# Substitutions in a minibinder against a stress-response A/B barrel protein

The target is a bacterial stress-response A/B barrel domain-containing protein.

Target sequence: MINHGVVFTLKSDSVLSLEAFLTEALKLKKIDGLMDFQIVRETSPKNKFEFGLFMKFKNPKTYQYYNNHPDHVSFVQNIWIPNVEDFMEIDYEKIL

Starting binder sequence: DELIDLLDEFMRLLQKEIGKLLSKEELRELRKEMKEVIKELSPEIKKKIRENFKKLIEAAKAGDKKEFYKLLAEIMKTFAKKTKVLQEFYKSV

The predicted pose of the binder on its target:
Amino acid sequence: MINHGVVFTLKSDSVLSLEAFLTEALKLKKIDGLMDFQIVRETSPKNKFEFGLFMKFKNPKTYQYYNNHPDHVSFVQNIWIPNVEDFMEIDYEKIL
Amino acid sequence: DELIDLLDEFMRLLQKEIGKLLSKEELRELRKEMKEVIKELSPEIKKKIRENFKKLIEAAKAGDKKEFYKLLAEIMKTFAKKTKVLQEFYKSV
């Protein structure tokens, strides 16, 4: 099980409103092989990133399919780059 | 030549507009990769890239963010599968 997460903050002068951005992000859920899609808000005042997208993939093949999917590429080009100020990726697995 | 000057201005605008999405080292490497890709392109494709760089630079001067990001997406689409920096960036999202 591959766990992929991104935590991010929108630009203060982003092209899209928060609601519009999240609506576009939610469309990624439809990509085959993407499981447990979650859009989350940071609730700790200690962290600089305000939101997160979290998802799971059964294996490296389904993760690669997501990475190469036209809808993902379009999201990065047309939604992410214009509106995201800063982000951090975390890919992880259970240790215990 | 003019295309390399336009590439340098494009990279300056990238750093200004998305400089937290890519590090300075990644932007430097991306410039190197794009320059190598350009060397192998046909004259017709080079002409189209030159035109897109010019239009993007003009959109930036005009403060037209919608046009700027539209043109940026077209340029990124041209280089995305041919540069390791952009491939890794797309994977990080």

Every structure and every effect on binding described here comes from computation, not experiment.

## Leu21Phe and Lys65Asn

The binder's loop residue Leu21 rests on target Ile81, Val84 and Phe87, while Lys65 in helix 4 forms a salt bridge with target Asp13. Leu21Phe with Lys65Asn versus the starting design, our first incumbent: much weaker predicted binding.

Phe21 meets target Asp86 and Phe87 but leaves the two aliphatic residues, and Asn65 finds no steady partner. Poorer hydrophobic fit, the lost charge pair or both could be responsible.

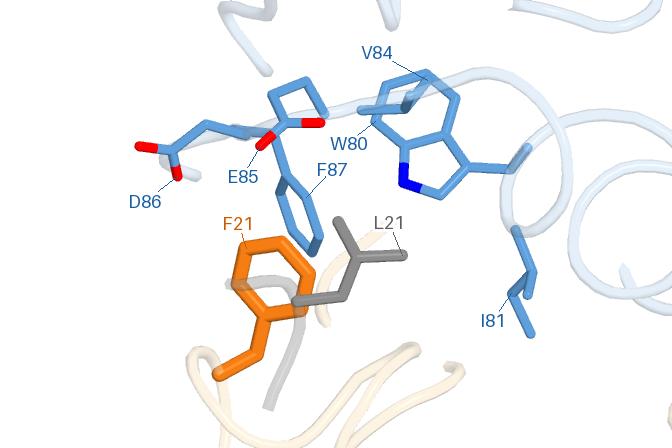
Leu21Phe beside target Ile81, Val84, Asp86 and Phe87, with the old side chain gray, the new one orange and target residues blue. Here and below, any dashes link polar atoms that lie close in one sampled model; some don't hold up in repeat predictions, and the text doesn't count them.

## Tyr90Leu and Val93Tyr

In binder helix 5, Tyr90 lies against target Val73, Val76 and Gln77, hydrogen-bonding to the last. The terminal Val93 nestles among target Phe75, Val76, Trp80 and Phe87, its backbone bonded to His4 and Tyr66. If Tyr90Leu and Val93Tyr were made, binding would probably be severely compromised.

Leu90 only packs against target Gln77, and Tyr93 keeps Trp80 and Phe87 but neither backbone bond. Tyrosine may be too large for the valine's site, although both positions lose contacts.

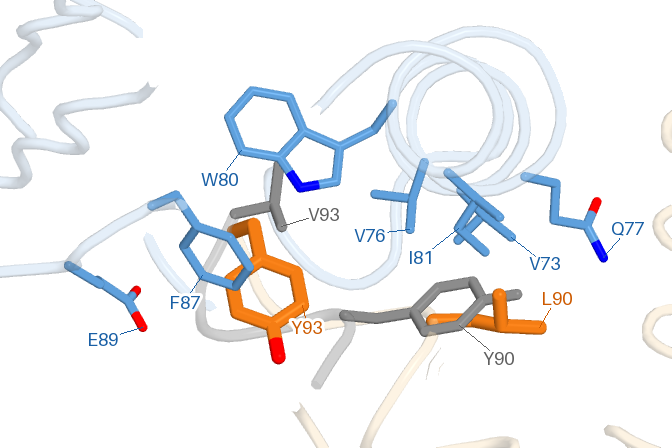
Tyr90Leu and Val93Tyr near target Val73, Val76, Gln77, Trp80 and Phe87.

## Ala80Trp and Lys91Arg

Binder Ala80 in helix 4 has no steady contact, and Lys91 in helix 5 leans on target Asn67. With Ala80Trp and Lys91Arg, predicted affinity rises, and this mutant becomes the incumbent.

Binder Trp80 reaches target Val73. Arg91 keeps Asn67, hydrogen-bonds to target Tyr63 and forms salt bridges with Glu89 and Asp91. Arginine's broad, charged tip can engage several partners at once, which plausibly helps, but the added packing may matter too.

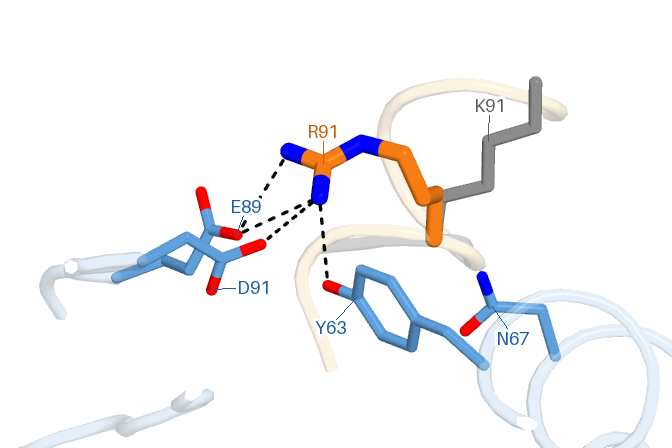
Lys91Arg among target Tyr63, Asn67, Glu89 and Asp91.

## Met76Leu

Met76 in binder helix 4 only grazes target Gln77 and Ile81. Met76Leu versus the incumbent: equivalent in the prediction, so methionine stays.

Leucine grazes the same pair, suggesting that either hydrophobic side chain serves at this margin.

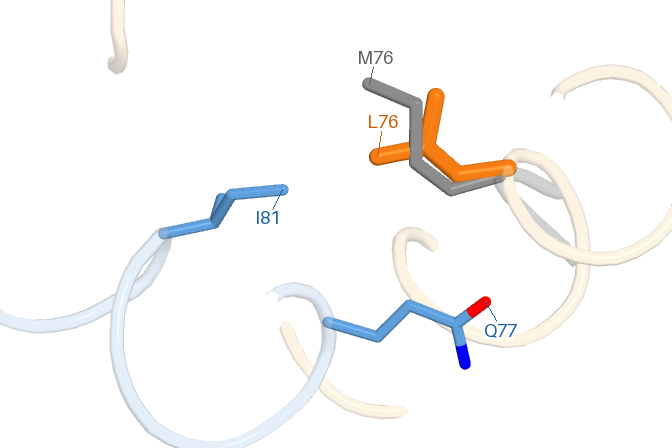
Met76Leu beside target Gln77 and Ile81.

## Ile18Val and Leu72Tyr

Binder Ile18 in helix 1 brushes target Lys11 and Ile81, and Leu72 in helix 4 also brushes Ile81. Were Ile18Val and Leu72Tyr made, binding would probably suffer greatly.

Val18 still skims target Ile81 and Tyr72 packs against it, while binder Ala73 loses target Gln77. These small shifts hardly explain the drop. Packing between the binder's own helices may be disturbed.

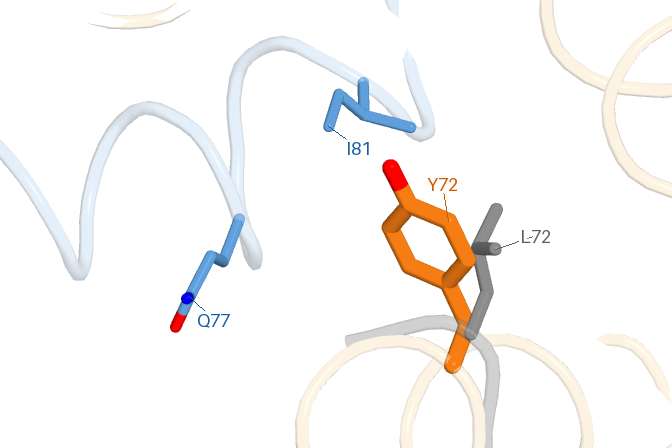
Leu72Tyr beside target Gln77 and Ile81.

## Met76Phe and Trp80Tyr

Binder Met76 lightly touches target Gln77 and Ile81, and binder Trp80 sits on target Val73. Under Met76Phe and Trp80Tyr, computed affinity holds steady, and the incumbent remains.

Phe76 now packs against target Ile81 and Tyr80 keeps Val73, but binder Phe89 loses target Val76. The gain and loss may cancel.

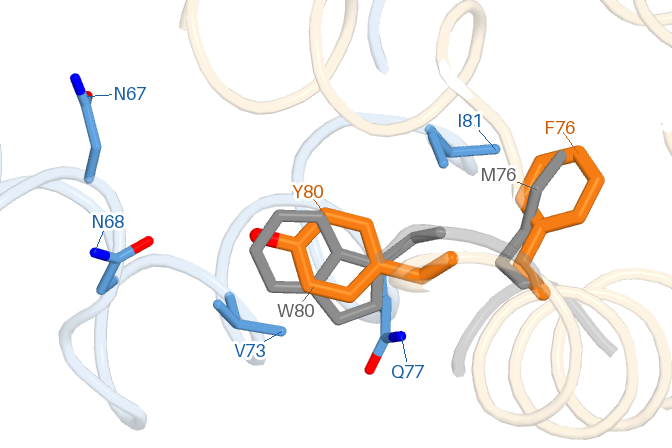
Met76Phe and Trp80Tyr near target Val73, Gln77 and Ile81.

## Trp80His

Here binder Trp80, the partner of target Val73, changes alone. Trp80His versus the incumbent: equivalent predicted binding, and tryptophan is retained.

Histidine also reaches target Val73, so a smaller ring appears sufficient.

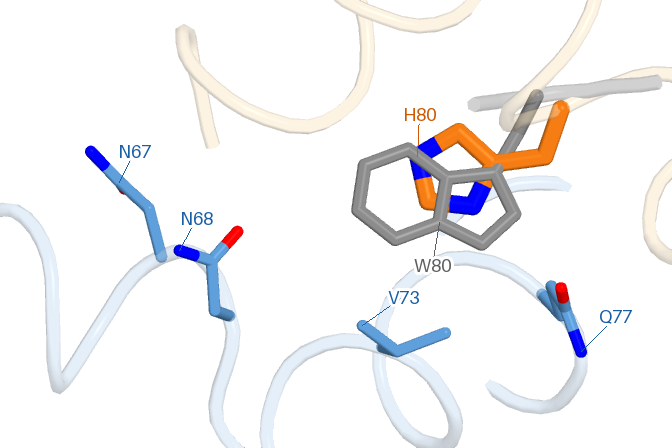
Trp80His near target Asn67, Asn68, Val73 and Gln77.

## Ala73Ser and Arg91Tyr

Ala73 in binder helix 4 touches target Gln77, while Arg91 engages target Tyr63, Asn67, Glu89 and Asp91. If Ala73Ser and Arg91Tyr were made, binding would probably be little changed, so neither is adopted.

Ser73 hydrogen-bonds to target Asn78. Tyr91 packs against target Asn67 and Asn68, bonding to the latter. These polar contacts may offset the lost salt bridges, so arginine seems not to be the only option.

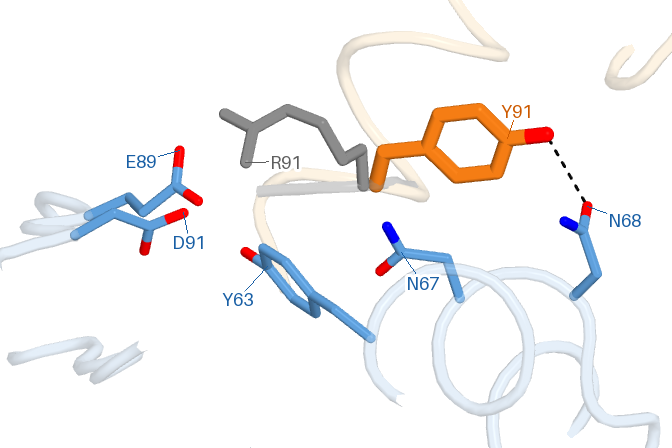
Arg91Tyr among target Tyr63, Asn67, Asn68, Glu89 and Asp91.

## Lys65Leu and Val93Asp

Binder Lys65 holds target Asp13 by both side chain and backbone. Val93 lies against target Phe75, Val76 and Trp80, with backbone bonds to His4 and Tyr66. With Lys65Leu and Val93Asp, predicted affinity falls steeply.

The mutant cannot be placed reliably on the target, so its contacts are unknown. Burying a carboxylate among hydrophobic residues is probably costly, and leucine cannot replace a salt bridge.

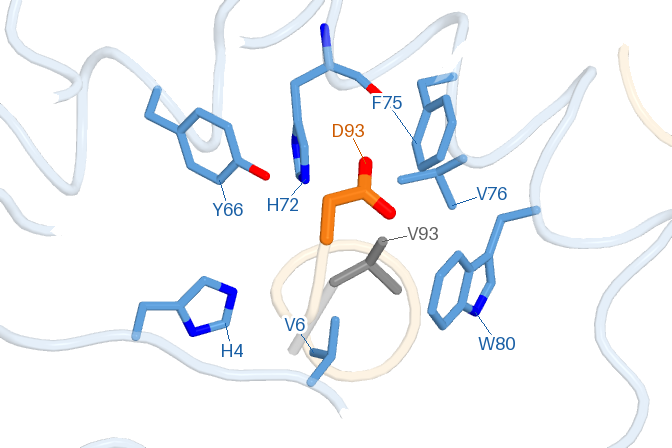
Val93Asp, laid onto the earlier design's pose, among target His4, Tyr66, Phe75, Val76 and Trp80.

## Lys20Glu and Leu21Ile

The binder's loop residue Lys20 lies along target Glu85 and Asp86, forming a salt bridge with Glu85, and Leu21 touches target Val84 and Phe87. Lys20Glu with Leu21Ile versus the incumbent: weaker predicted binding.

Glu20 brings negative charge close to target Asp86, and Ile21 exchanges Val84 for Asp86. Repulsion is a likely contributor, though Ile21 loses the same valine contact that Phe21 did.

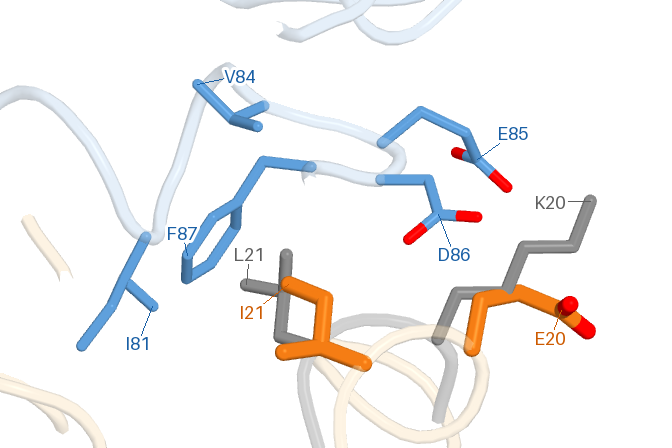
Lys20Glu and Leu21Ile beside target Val84, Glu85, Asp86 and Phe87.

## Lys77His

Lys77 in binder helix 4 scarcely reaches target Gln77. If Lys77His were made, binding would probably improve, and this mutant takes over as incumbent.

His77 both packs against and hydrogen-bonds to target Gln77, and binder Tyr69 picks up target Val15. A compact polar ring seems to suit the glutamine's amide better than a flexible lysine does. Here the gain belongs to a single substitution.

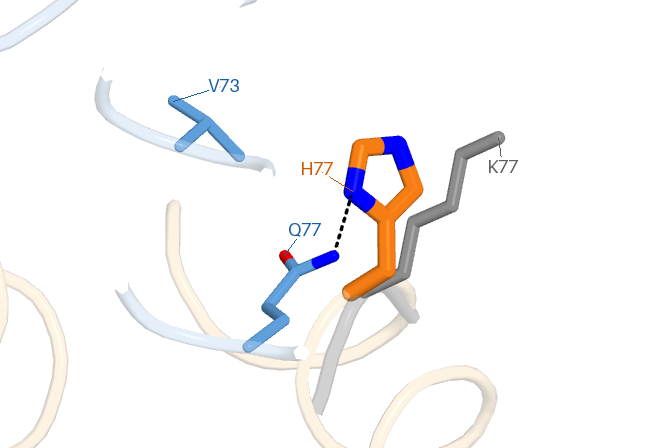
Lys77His near target Val73 and Gln77.

## Lys65Val and Ser92Gly

Binder Lys65 pairs with target Asp13, and Ser92 in helix 5 rests on target Phe87 and Glu89. With Lys65Val and Ser92Gly, modelled affinity falls.

Val65 merely skims target Val15, and Gly92 makes only glancing contact with His4, Val6, Phe87 and Glu89. Besides the lost salt bridge and packing, glycine's flexibility may loosen the end of the helix.

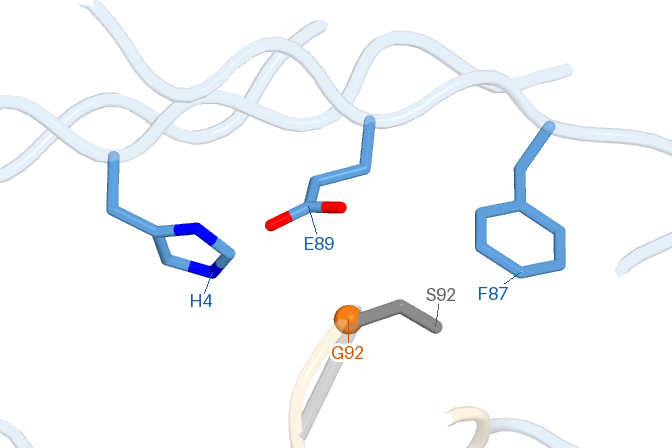
Ser92Gly beside target His4, Phe87 and Glu89.

## Ile18Val and Arg91Pro

Binder Ile18 lies just within reach of target Lys11 and Ile81, while Arg91 contacts target Tyr63, Asn67, Glu89 and Asp91. Ile18Val with Arg91Pro versus the incumbent: far weaker in the prediction.

Pro91 keeps only target Asn67. Unlike tyrosine, it offers no replacement hydrogen bond, and it may distort helix 5. Yet Val18, again just skimming target Ile81, has now appeared in two large losses and could share the blame.

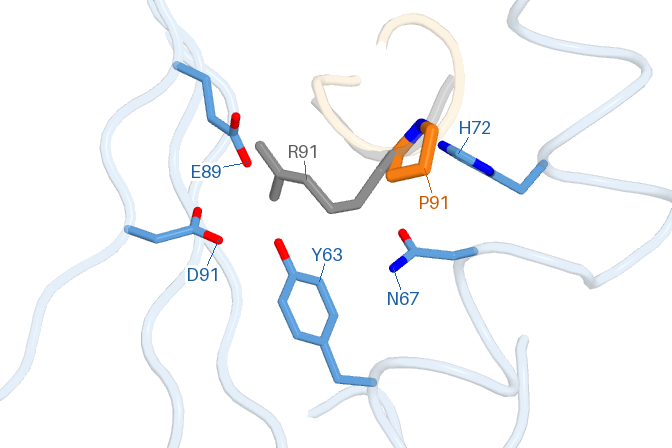
Arg91Pro among target Tyr63, Asn67, Glu89 and Asp91.

## Phe10Met

Phe10 in binder helix 1 has no lasting contact with the target. Were Phe10Met made, binding would probably be unaffected, and phenylalanine stays.

Met10 makes no steady contact either, and binder Tyr69 loses target Val15 at no evident cost. Away from the interface, this hydrophobic exchange seems tolerated.

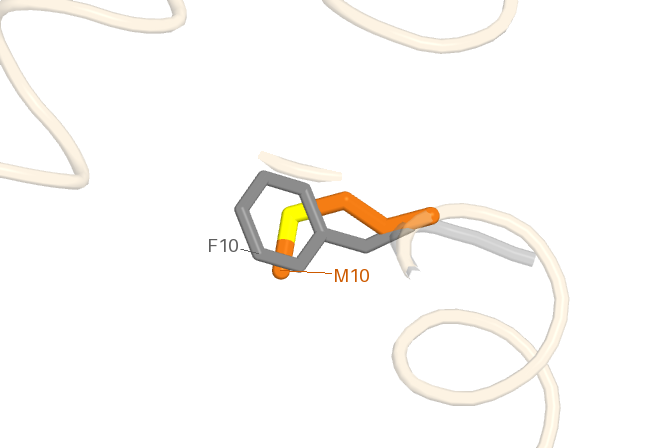
Phe10Met, with no target residue close enough to draw.

## Lys20Asn and Val93Phe

Binder Lys20 lies on target Glu85 and Asp86, charge-paired with the former. Val93 fits against target Phe75, Val76 and Trp80, its backbone bonded to His4 and Tyr66. With Lys20Asn and Val93Phe, predicted affinity drops sharply.

Asn20 substitutes hydrogen bonds to target Glu85 for the salt bridge. Phe93 gains target Phe87 but loses His4 and Phe75, and binder Phe89 loses target Val76 and Phe87. As with Tyr93, a bulky ring may crowd the site, though its effect is not isolated.

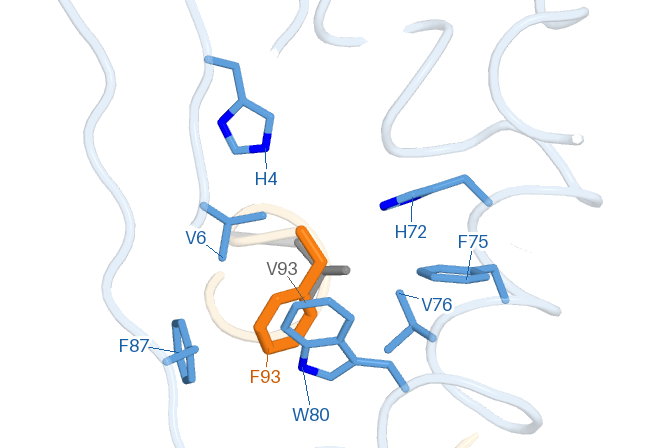
Val93Phe among target His4, Phe75, Val76, Trp80 and Phe87.

## Glu17Tyr and Leu71His

Glu17 in binder helix 1 makes a backbone hydrogen bond to target Lys11, and Leu71 in helix 4 has no steady partner on the target. Glu17Tyr with Leu71His versus the incumbent: stronger predicted binding, so both are carried forward.

Tyr17 preserves the backbone bond, and His71 makes no steady contact. Elsewhere, binder Phe89 gains target Trp80, and Lys20 trades its salt bridge with target Glu85 for a bond between their backbones. The benefit may be indirect, as neither new side chain's contacts explain it.

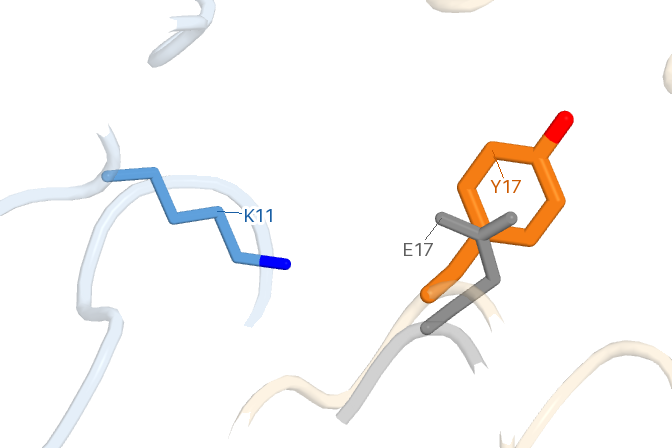
Glu17Tyr beside target Lys11.

## The resulting design

This last mutant is the best overall, carrying Glu17Tyr, Leu71His, Lys77His, Ala80Trp and Lys91Arg. Its interface is modelled with confidence, and it is predicted to bind far better than the starting design.

Final binder sequence: DELIDLLDEFMRLLQKYIGKLLSKEELRELRKEMKEVIKELSPEIKKKIRENFKKLIEAAKAGDKKEFYKHLAEIMHTFWKKTKVLQEFYRSV

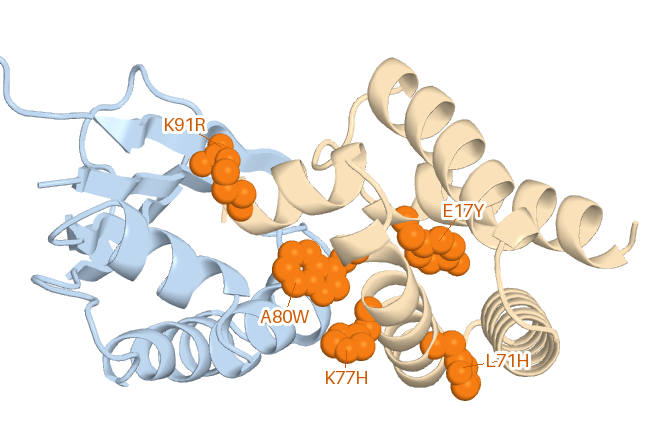
The final complex, with the target pale blue, the binder pale orange and side chains that differ from the start as orange spheres.

## What the target wants

The predictions favor a binder whose C-terminal end covers the target's hydrophobic surface. Compact Val93 sits against target Phe75, Val76 and Trp80 with its backbone bonded to His4 and Tyr66. Aromatic Phe89 and Tyr90 span target Val73, Val76, Trp80, Ile81 and Phe87, while Ser92 and Leu21 also pack on Phe87.

Around this center, they favor polar complementarity: binder Arg91 facing target Tyr63, Glu89 and Asp91, Lys65 facing Asp13, and His77 facing Gln77. Binder position 80 accepts several rings, position 76 several hydrophobic side chains, and position 91 tyrosine, at least alongside Ser73.

The predictions argue against bulky or acidic residues at binder position 93, negative charge at 20, proline at 91, glycine at 92, and replacing Ile18, Leu21, Lys65, Leu72 or Tyr90 with the residues tried. Each warning comes from paired substitutions, so the individual costs remain uncertain.